The surface this antibody covers on olivetolic acid cyclase, from Cannabis sativa, is mostly helical. Exposed isoleucines, prolines and a valine give it a greasy middle, with asparagines on one side and an aspartate and an arginine on the other.

The target sequence is: MAVKHLIILKFKDEITEAQKEEFFKTYVNLVNIIPAMKDVYWGKDVTQKNKEEGYTHIVEVTFESVETIQDYIIHPAHVGFGDVYRSFWEKLLIFDYTPRK

The starting binder is an Fv, with heavy and light variable domains: VH: EVQLQESGPSLVKPSQTLSLTCSVTGDSITRHYWSWIRKFPGNKLEYMGYISSEDLKIYHPSLKSRISITRDTSKNQHYLQLSSVTTEDTATYYCANGDGYYWGEGTLVTVSA VL: DIVLTQSPATLSVTPGDSVSLSCRASQSVKIGLHWYQQKSHESPRLLIKYAKDSISGIPSRFSGSGSGTDFTLSINSVETEDFGMYFCQQLYTSPLTFGGGTKLEIK

Backbone model:
Amino acid sequence: MAVKHLIILKFKDEITEAQKEEFFKTYVNLVNIIPAMKDVYWGKDVTQKNKEEGYTHIVEVTFESVETIQDYIIHPAHVGFGDVYRSFWEKLLIFDYTPRK
Amino acid sequence: EVQLQESGPSLVKPSQTLSLTCSVTGDSITRHYWSWIRKFPGNKLEYMGYISSEDLKIYHPSLKSRISITRDTSKNQHYLQLSSVTTEDTATYYCANGDGYYWGEGTLVTVSA
Amino acid sequence: DIVLTQSPATLSVTPGDSVSLSCRASQSVKIGLHWYQQKSHESPRLLIKYAKDSISGIPSRFSGSGSGTDFTLSINSVETEDFGMYFCQQLYTSPLTFGGGTKLEIK
């Protein structure tokens, strides 16, 4: 069963737009390095209905199953991404679900 | 500048536990993931495993039953323990940061009766 | 396990020559391939990450190319300091594995 891995994030105030671009370019490229990742999309919040919560961006990754998310979590490229970029975000919200109609 | 230095015994007897320390200066070990790699006689390299900045530990499957990688953030050190060693564990042991930018000098460990 | 086969095993060249070192993977690793140099009595040194990405402080005469199963490290105009061992490493699939190495030596 396909699983959608959602990462909703707020960057720290000092993070520039160029740094955010680097962040997402680097993250998206993980699809070429980590076997478990199938698709990656990201974007900015366009309606801002909960802007007082401060979250501004979303990443969506497709996995074939919950087990393959673990393969991604432990992968050295993902671990290395976190080592470089965890200082960029103020907070994250992670949600994993199997799509239904 | 970030520097890594391995330390520990150069001679270990079969069936004993090999214990090595990697001392890191110039950066905090909480900022990287840290690896142990060994080089056998004949230039064969083996990636033994790593410990993440969040204390996640991943080991080579063939070593999983006898390897332990740990860290002490207050000493800025990380450690390798390999139990039940044999002569086939004779190698030069390196610590490195996960991206491979910084390596220790390596330490030769001989396993011999 | 993914086997990385490096060729040639030994490459004899004169300083100033340009050379290519091959690394072939037993199955696709996409771009998950690093190149290291190890000179005598030294530790490995990262030259190229993710097949082709440059590393700060590494001379521009080193470049990487390839994806999938076939990878090349190129050295334009070899210098005397370049002689030594060269290893590829894949980090696409566990366990992480290294190639057997290519020895670059003076002719």
């Amino acid at each position: 069963m396909a699983v959608k891995h959602l990462i909703i994030l707020k960057f720290k105030d000092e993070i520039t737009e160029a740094q955010k671009e680097e962040f997402f370019k680097t993250y998206v490229n993980l699809v070429n390095i980590i076997p478990a990742m199938k698709d990656v999309y990201w974007g900015k919040d366009v309606t801002q209905k909960n802007k007082e919560e401060g979250y501004t961006h979303i990443v969506e990754v497709t996995f074939e199953s919950v087990e393959t998310i673990q393969d991604y979590i432990i992968h050295p490229a993902h671990v290395g991404f976190g080592d470089v970029y965890r200082s960029f975000w103020e907070k994250l919200l992670i949600f994993d679900y199997t799509p239904r109609k | 500048e970030v520097q890594l230095q391995e330390s520990g015994p150069s001679l270990v007897k079969p069936s004993q536990t090999l214990s090595l320390t990697c001392s890191v200066t110039g950066d905090s070990i909480t900022r990287h993931y840290w690896s142990w790699i060994r080089k056998f006689p004949g230039n064969k390299l083996e990636y033994m495993g790593y410990i993440s900045s969040e204390d996640l530990k991943i080991y080579h499957p063939s070593l999983k039953s006898r390897i332990s990688i740990t860290r002490d953030t207050s000493k800025n050190q990380h450690y390798l323990q390999l139990s039940s060693v044999t002569t086939e564990d004779t190698a030069t042991y390196y610590c490195a940061n996960g991206d491979g930018y910084y390596w220790g000098e390596g330490t030769l460990v001989t396993v011999s009766a | 396990d993914i086997v990385l086969t490096q060729s040639p095993a030994t490459l004899s060249v004169t300083p100033g020559d340009s050379v290519s070192l091959s690394c072939r993977a037993s199955q696709s690793v996409k771009i998950g391939l690093h190149w290291y140099q190890q000179k005598s009595h030294e530790s490995p040194r990262l030259l190229i990450k993710y097949a082709k990405d440059s590393i700060s402080g590494i001379p521009s005469r080193f470049s990487g190319s390839g994806s999938g199963t076939d990878f090349t490290l190129s050295i334009n105009s070899v210098e005397t300091e370049d002689f030594g061992m060269y290893f590829c490493q894949q980090l696409y699939t566990s366990p992480l594995t290294f190639g057997g190495g290519t020895k670059l030596e003076i002719k």

Residues are numbered sequentially along each chain, not by an antibody scheme. Binder residues are labelled heavy or light. Every structure and outcome here comes from computation, with no assay behind it. Each variant is built on the parent, the best design so far, and its replacements carry forward only if it does better.

We begin with light L91Y, in CDR-L3, where the leucine's backbone hydrogen-bonds to target His75. Basically, this pushes predicted binding downward. The tyrosine lies against target Pro76 and Ala77, but the hydrogen bond is gone, so the larger ring may nudge the loop out of position.

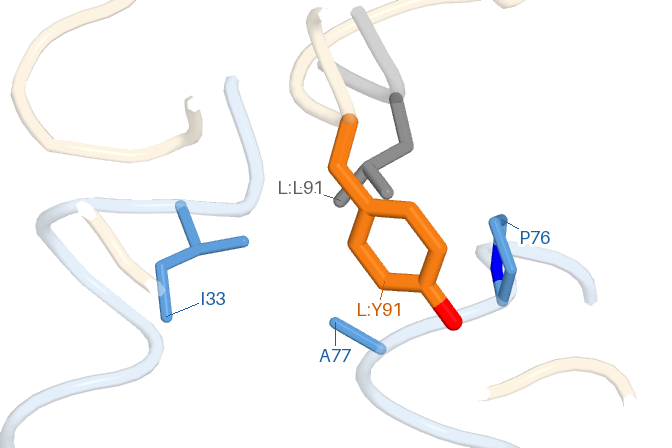
Light L91Y beside target Ile33, Pro76 and Ala77, with the old side chain gray, the new one orange and target residues blue. Here and below, any dashes link polar atoms that lie close in one sampled model; only those that persist from model to model count as bonds in the text.

Next come heavy Y33G, heavy S53W and light L91F together. Heavy Tyr33, in CDR-H1, covers target Pro76, Val79 and Gly80, and its backbone bonds to Asp83. Heavy Ser53 hydrogen-bonds to target Asp83 and Arg86, while light Leu91 has its bond to His75. The predicted verdict on binding is much worse. No reliable arrangement of the complex emerges. Removing one ring while adding bulk elsewhere could spoil the fit in several ways, and the effects cannot be separated.

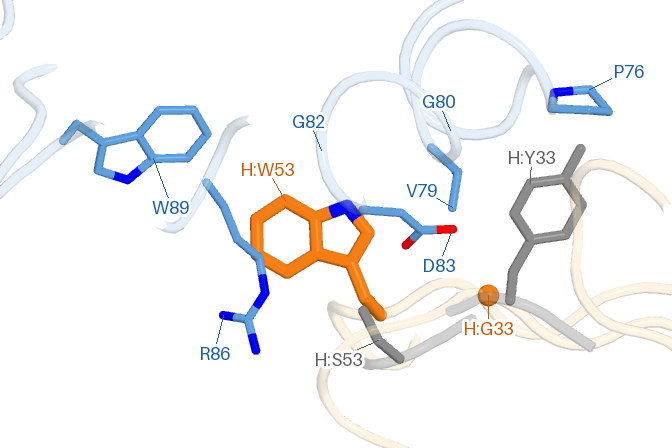
Heavy Y33G and S53W, with target Pro76, Val79, Gly80, Asp83 and Arg86 among the residues drawn.

Heavy Y50S shortens a CDR-H2 tyrosine that rests on target Pro76 and hydrogen-bonds to the backbone of Ile74. Modelled binding deteriorates sharply against the parent, and the binder's placement becomes uncertain. Serine still has a hydroxyl, but probably cannot reach that backbone or cover the proline.

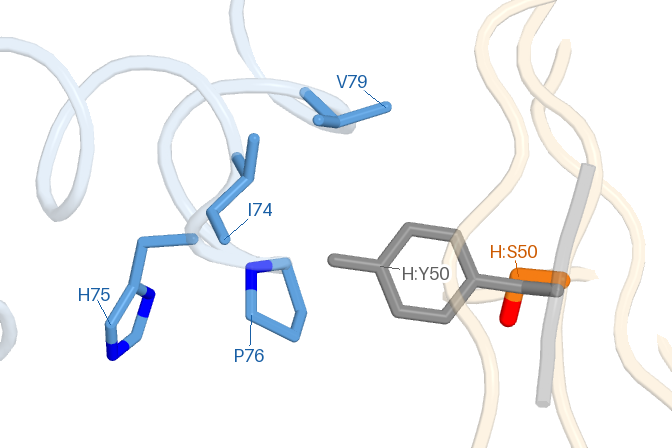
Heavy Y50S near target Ile74, His75, Pro76 and Val79.

Light Y92I replaces a CDR-L3 tyrosine that spans target Ile33 and Pro35 and bonds to His75 through its backbone. This pushes predicted binding far downward, leaving no dependable pose to inspect. Isoleucine is hydrophobic too, but a short, branched side chain seems a poor stand-in for a broad ring.

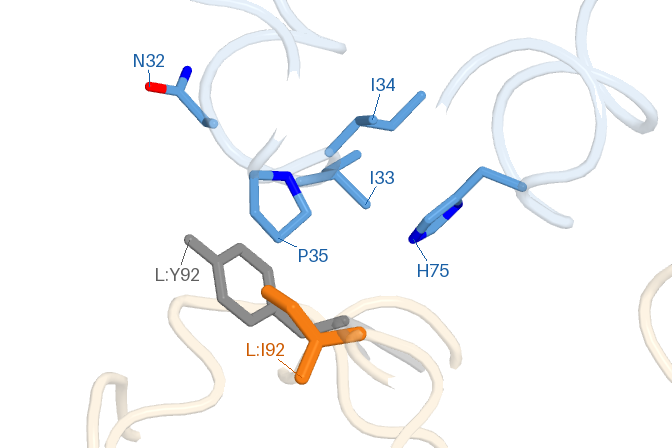
Light Y92I near target Asn32, Ile33, Pro35 and His75.

Heavy Y33K changes only the tyrosine that lies over target Pro76, Val79 and Gly80 and bonds to Asp83. The computed verdict is much weaker binding. The model cannot settle on a docking position. Although lysine might in principle pair with the aspartate, the nonpolar stretch of helix probably favors a flat ring over a flexible, charged chain.

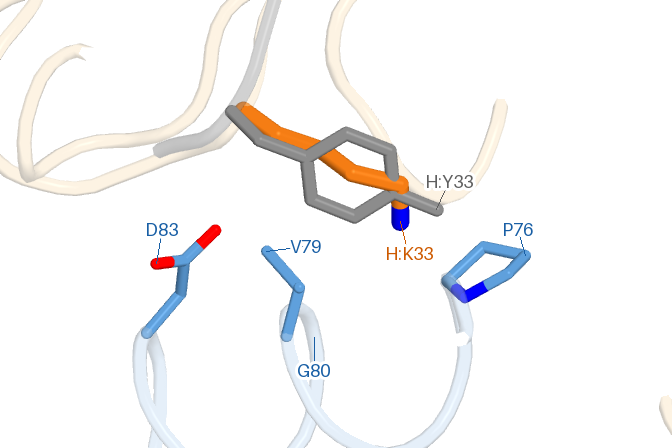
Heavy Y33K with target Pro76, Val79, Gly80 and Asp83.

Light Y50D puts an acid in CDR-L2, where the tyrosine leans on target Ile33. Predicted binding deteriorates relative to the parent. The resulting pose is too uncertain to read, but a short carboxylate would offer the isoleucine little cover and be costly to shield from water.

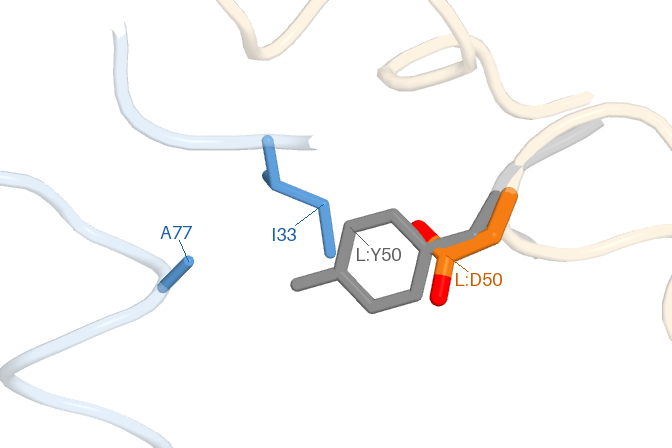
Light Y50D near target Ile33 and Ala77.

Light I31Q alters a CDR-L1 isoleucine that touches target Asn32 and Ile33. Basically, it pushes predicted binding upward, and this variant becomes the parent. The glutamine stays against Asn32, and the two residues now share a backbone-to-backbone hydrogen bond. Since that bond does not use the side chain, the benefit may come from an unbranched residue letting the loop settle closer. The gain comes despite losing the contact with Ile33 and a salt bridge between heavy Glu54 and target Arg86.

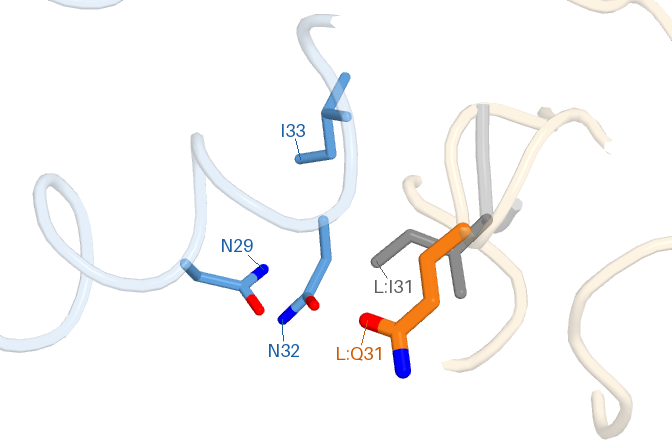
Light I31Q beside target Asn29, Asn32 and Ile33.

Heavy Y50R returns to the tyrosine that hydrogen-bonds to the backbone of target Ile74. The verdict on predicted binding is far worse. Arginine reaches target Pro76 but does not make the bond. Length and hydrogen-bond donors are apparently not enough without the rigid ring to aim them.

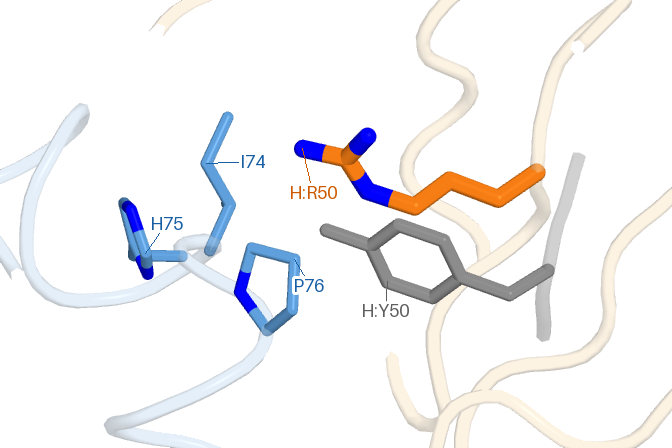
Heavy Y50R with target Ile74, His75 and Pro76.

Heavy H32R, light V29T and light G32A change residues on the fringe of the contact. Heavy His32 only grazes target Asp83, light Val29 grazes Asn32, and light Gly32 grazes Asn32 and Ile33. Modelled binding improves over the parent, and all three replacements are kept. The arginine and threonine remain marginal, while the alanine's methyl group sits against target Ile33. Filling a small hydrophobic gap is a plausible explanation, though no variant tests the alanine alone.

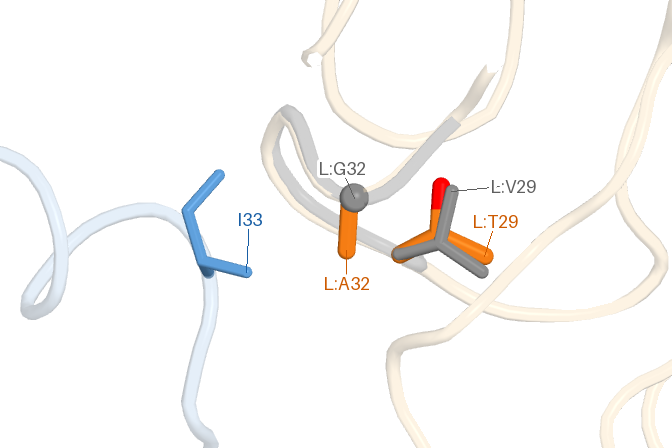
Light G32A and V29T, shown with target Ile33.

Another combination is heavy L56I, light Q31M and light Y50R. Heavy Leu56 contacts target Ile74, light Gln31 touches and bonds to Asn32, and light Tyr50 rests on Ile33. Together they push predicted binding steeply downward. The contacts change surprisingly little: the isoleucine draws back from Ile74, the methionine and arginine keep their predecessors' partners, and light Leu91 gains contact with Ile33. A charge beside Ile33 might be costly, as with light Y50D, but no single replacement can be blamed.

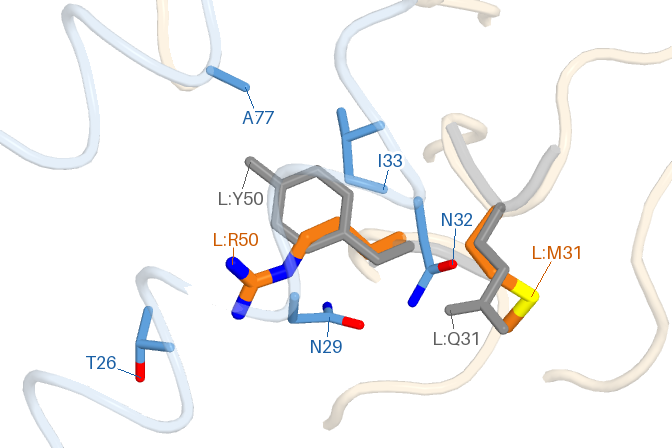
Light Q31M and Y50R near target Thr26, Asn29, Asn32, Ile33 and Ala77.

Heavy L56V trims the CDR-H2 leucine that meets target Ile74. The computed verdict is steady binding, so the parent stays. Valine hardly reaches the isoleucine, which suggests that this contact contributes little.

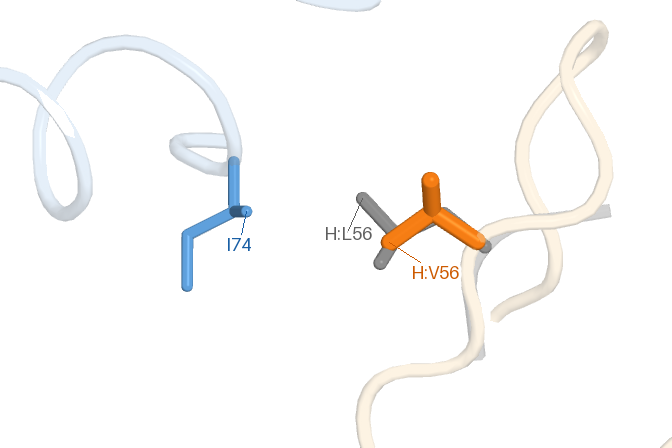
Heavy L56V next to target Ile74.

Light L91G strips the side chain from the leucine whose backbone bonds to target His75. Predicted binding deteriorates versus the parent. The hydrogen bond survives, so the contacts do not explain the drop. With tyrosine also faring worse here, leucine may be about the size needed to support the loop.

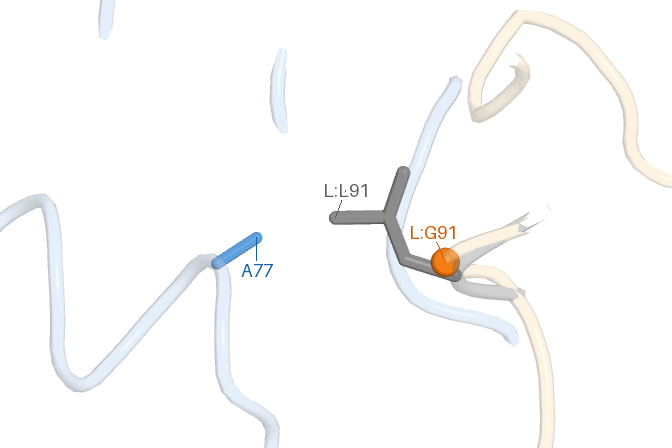
Light L91G near target Ala77.

Heavy R32Y, Y33V and L56Q arrive together. Heavy Arg32 skims target Asp83, and heavy Leu56 touches Ile74. Heavy Tyr33 covers target Pro76, Val79 and Gly80, with hydrogen bonds to the Pro76 backbone and Asp83. Basically, the set pushes modelled binding a long way down. The new tyrosine meets Asp83 and the glutamine bonds to target Gln70, but the valine retains only Val79, and light Lys30 loses a bond to the backbone of target Val31. Losing the ring at heavy 33 is a likely contributor, given heavy Y33K, though it is not isolated here.

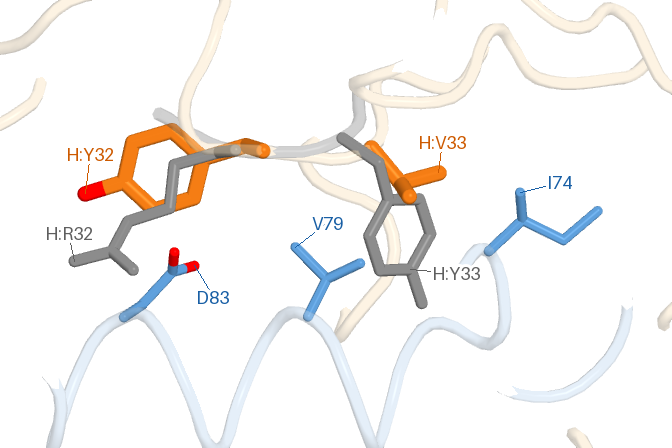
Heavy Y33V and R32Y with target Ile74, Val79 and Asp83, the old binder laid onto the new pose.

Heavy S52T adds a methyl group to a CDR-H2 serine that just brushes target Val79. The verdict on predicted binding is improved, making this the new parent. Threonine sits against the valine, probably closing a small nonpolar gap while keeping a hydroxyl. Heavy Leu56 loses its contact with target Ile74, another sign that this contact is dispensable.

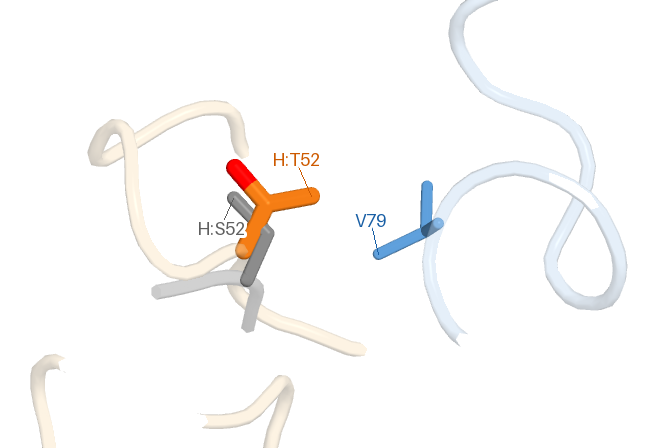
Heavy S52T beside target Val79.

Light L96F enlarges the CDR-L3 leucine that touches target Pro76. Computed binding holds steady against the parent, and the leucine stays. Phenylalanine meets the same proline, so there seems to be room for a ring but little to gain from it.

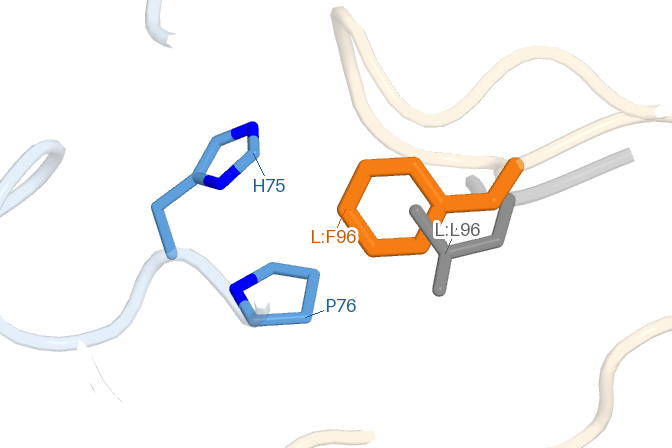
Light L96F with target His75 and Pro76.

Heavy Y50L tries an aliphatic side chain in place of the tyrosine that covers target Pro76 and bonds to the Ile74 backbone. It pushes predicted binding downward. Leucine cannot make that bond and scarcely reaches the proline. Light Tyr50 also loses contact with target Ala77, and light Leu91 with Pro76. The drop is smaller than with serine or arginine, but all three suggest that this site favors ring and hydroxyl together.

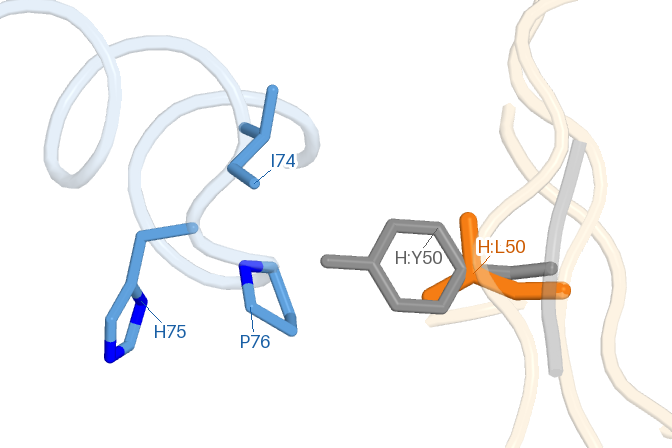
Heavy Y50L near target Ile74, His75 and Pro76.

Light Y92M swaps in a flexible side chain for the tyrosine that bridges target Ile33 and Pro35 and has a backbone bond to His75. The modelled verdict is much poorer binding. Methionine keeps Pro35 and the hydrogen bond but misses Ile33. Taken with light Y92I, this suggests that the ring's breadth matters more than hydrophobicity alone.

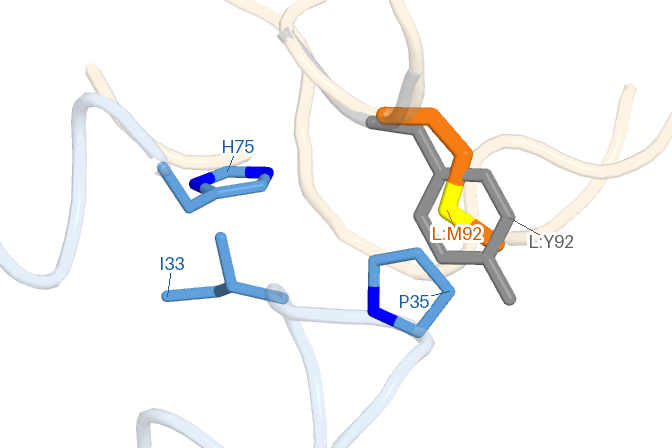
Light Y92M with target Ile33, Pro35 and His75.

Heavy S53G, light T29H and light L96I are tested as a group. In the parent, heavy Ser53 only skirts target Asp83 and Arg86, light Thr29 skirts Asn32, and light Leu96 rests on Pro76. Predicted binding deteriorates heavily. Neither the glycine nor the histidine holds a consistent contact, and the isoleucine retreats from the proline. Looser packing there or altered loop shapes could be responsible, but the three effects cannot be told apart.

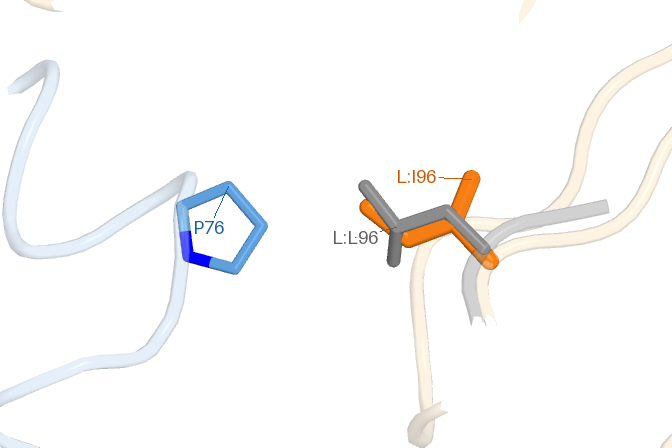
Light L96I beside target Pro76.

The best design overall is the heavy S52T variant, which also carries heavy H32R and light V29T, I31Q and G32A. It is predicted to bind far better than the start, and its interface is modelled with confidence.

Its sequences are: VH: EVQLQESGPSLVKPSQTLSLTCSVTGDSITRRYWSWIRKFPGNKLEYMGYITSEDLKIYHPSLKSRISITRDTSKNQHYLQLSSVTTEDTATYYCANGDGYYWGEGTLVTVSA VL: DIVLTQSPATLSVTPGDSVSLSCRASQSTKQALHWYQQKSHESPRLLIKYAKDSISGIPSRFSGSGSGTDFTLSINSVETEDFGMYFCQQLYTSPLTFGGGTKLEIK

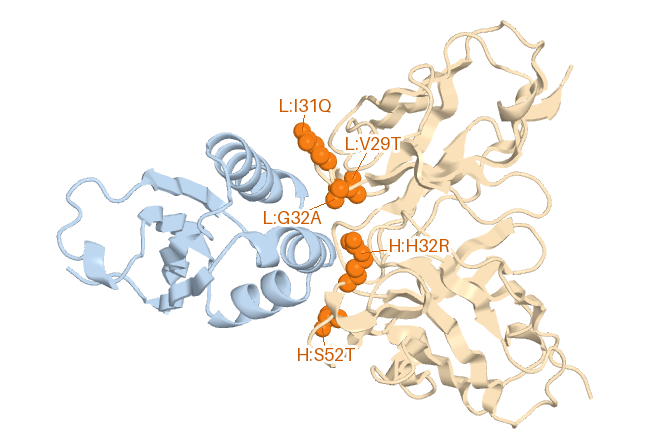
The whole final complex, with the target pale blue, the binder pale orange and the side chains that differ from the start as orange spheres.

So what does this target want? The predictions favor tyrosines over its exposed nonpolar residues. Heavy Tyr33 covers target Pro76, Val79 and Gly80, heavy Tyr50 holds Pro76 and the Ile74 backbone, and light Tyr92 spans Ile33 and Pro35. Light Tyr50 adds cover for target Ile33 and Ala77. Smaller, aliphatic or charged substitutes tried at these positions all appear in designs with weaker predicted binding, and are best avoided.

Around those rings, the predictions favor modest adjustments: threonine at heavy 52 against target Val79, glutamine at light 31 with its backbone paired to Asn32, and possibly alanine at light 32 against Ile33. Light 91 prefers leucine to either glycine or tyrosine, while light 96 accepts leucine or phenylalanine over target Pro76. Heavy 56 tolerates valine, and the salt bridge to target Arg86 appears expendable. The favored binder keeps its aromatic core, pairs with the target's backbone, and fills nearby gaps about a methyl group at a time.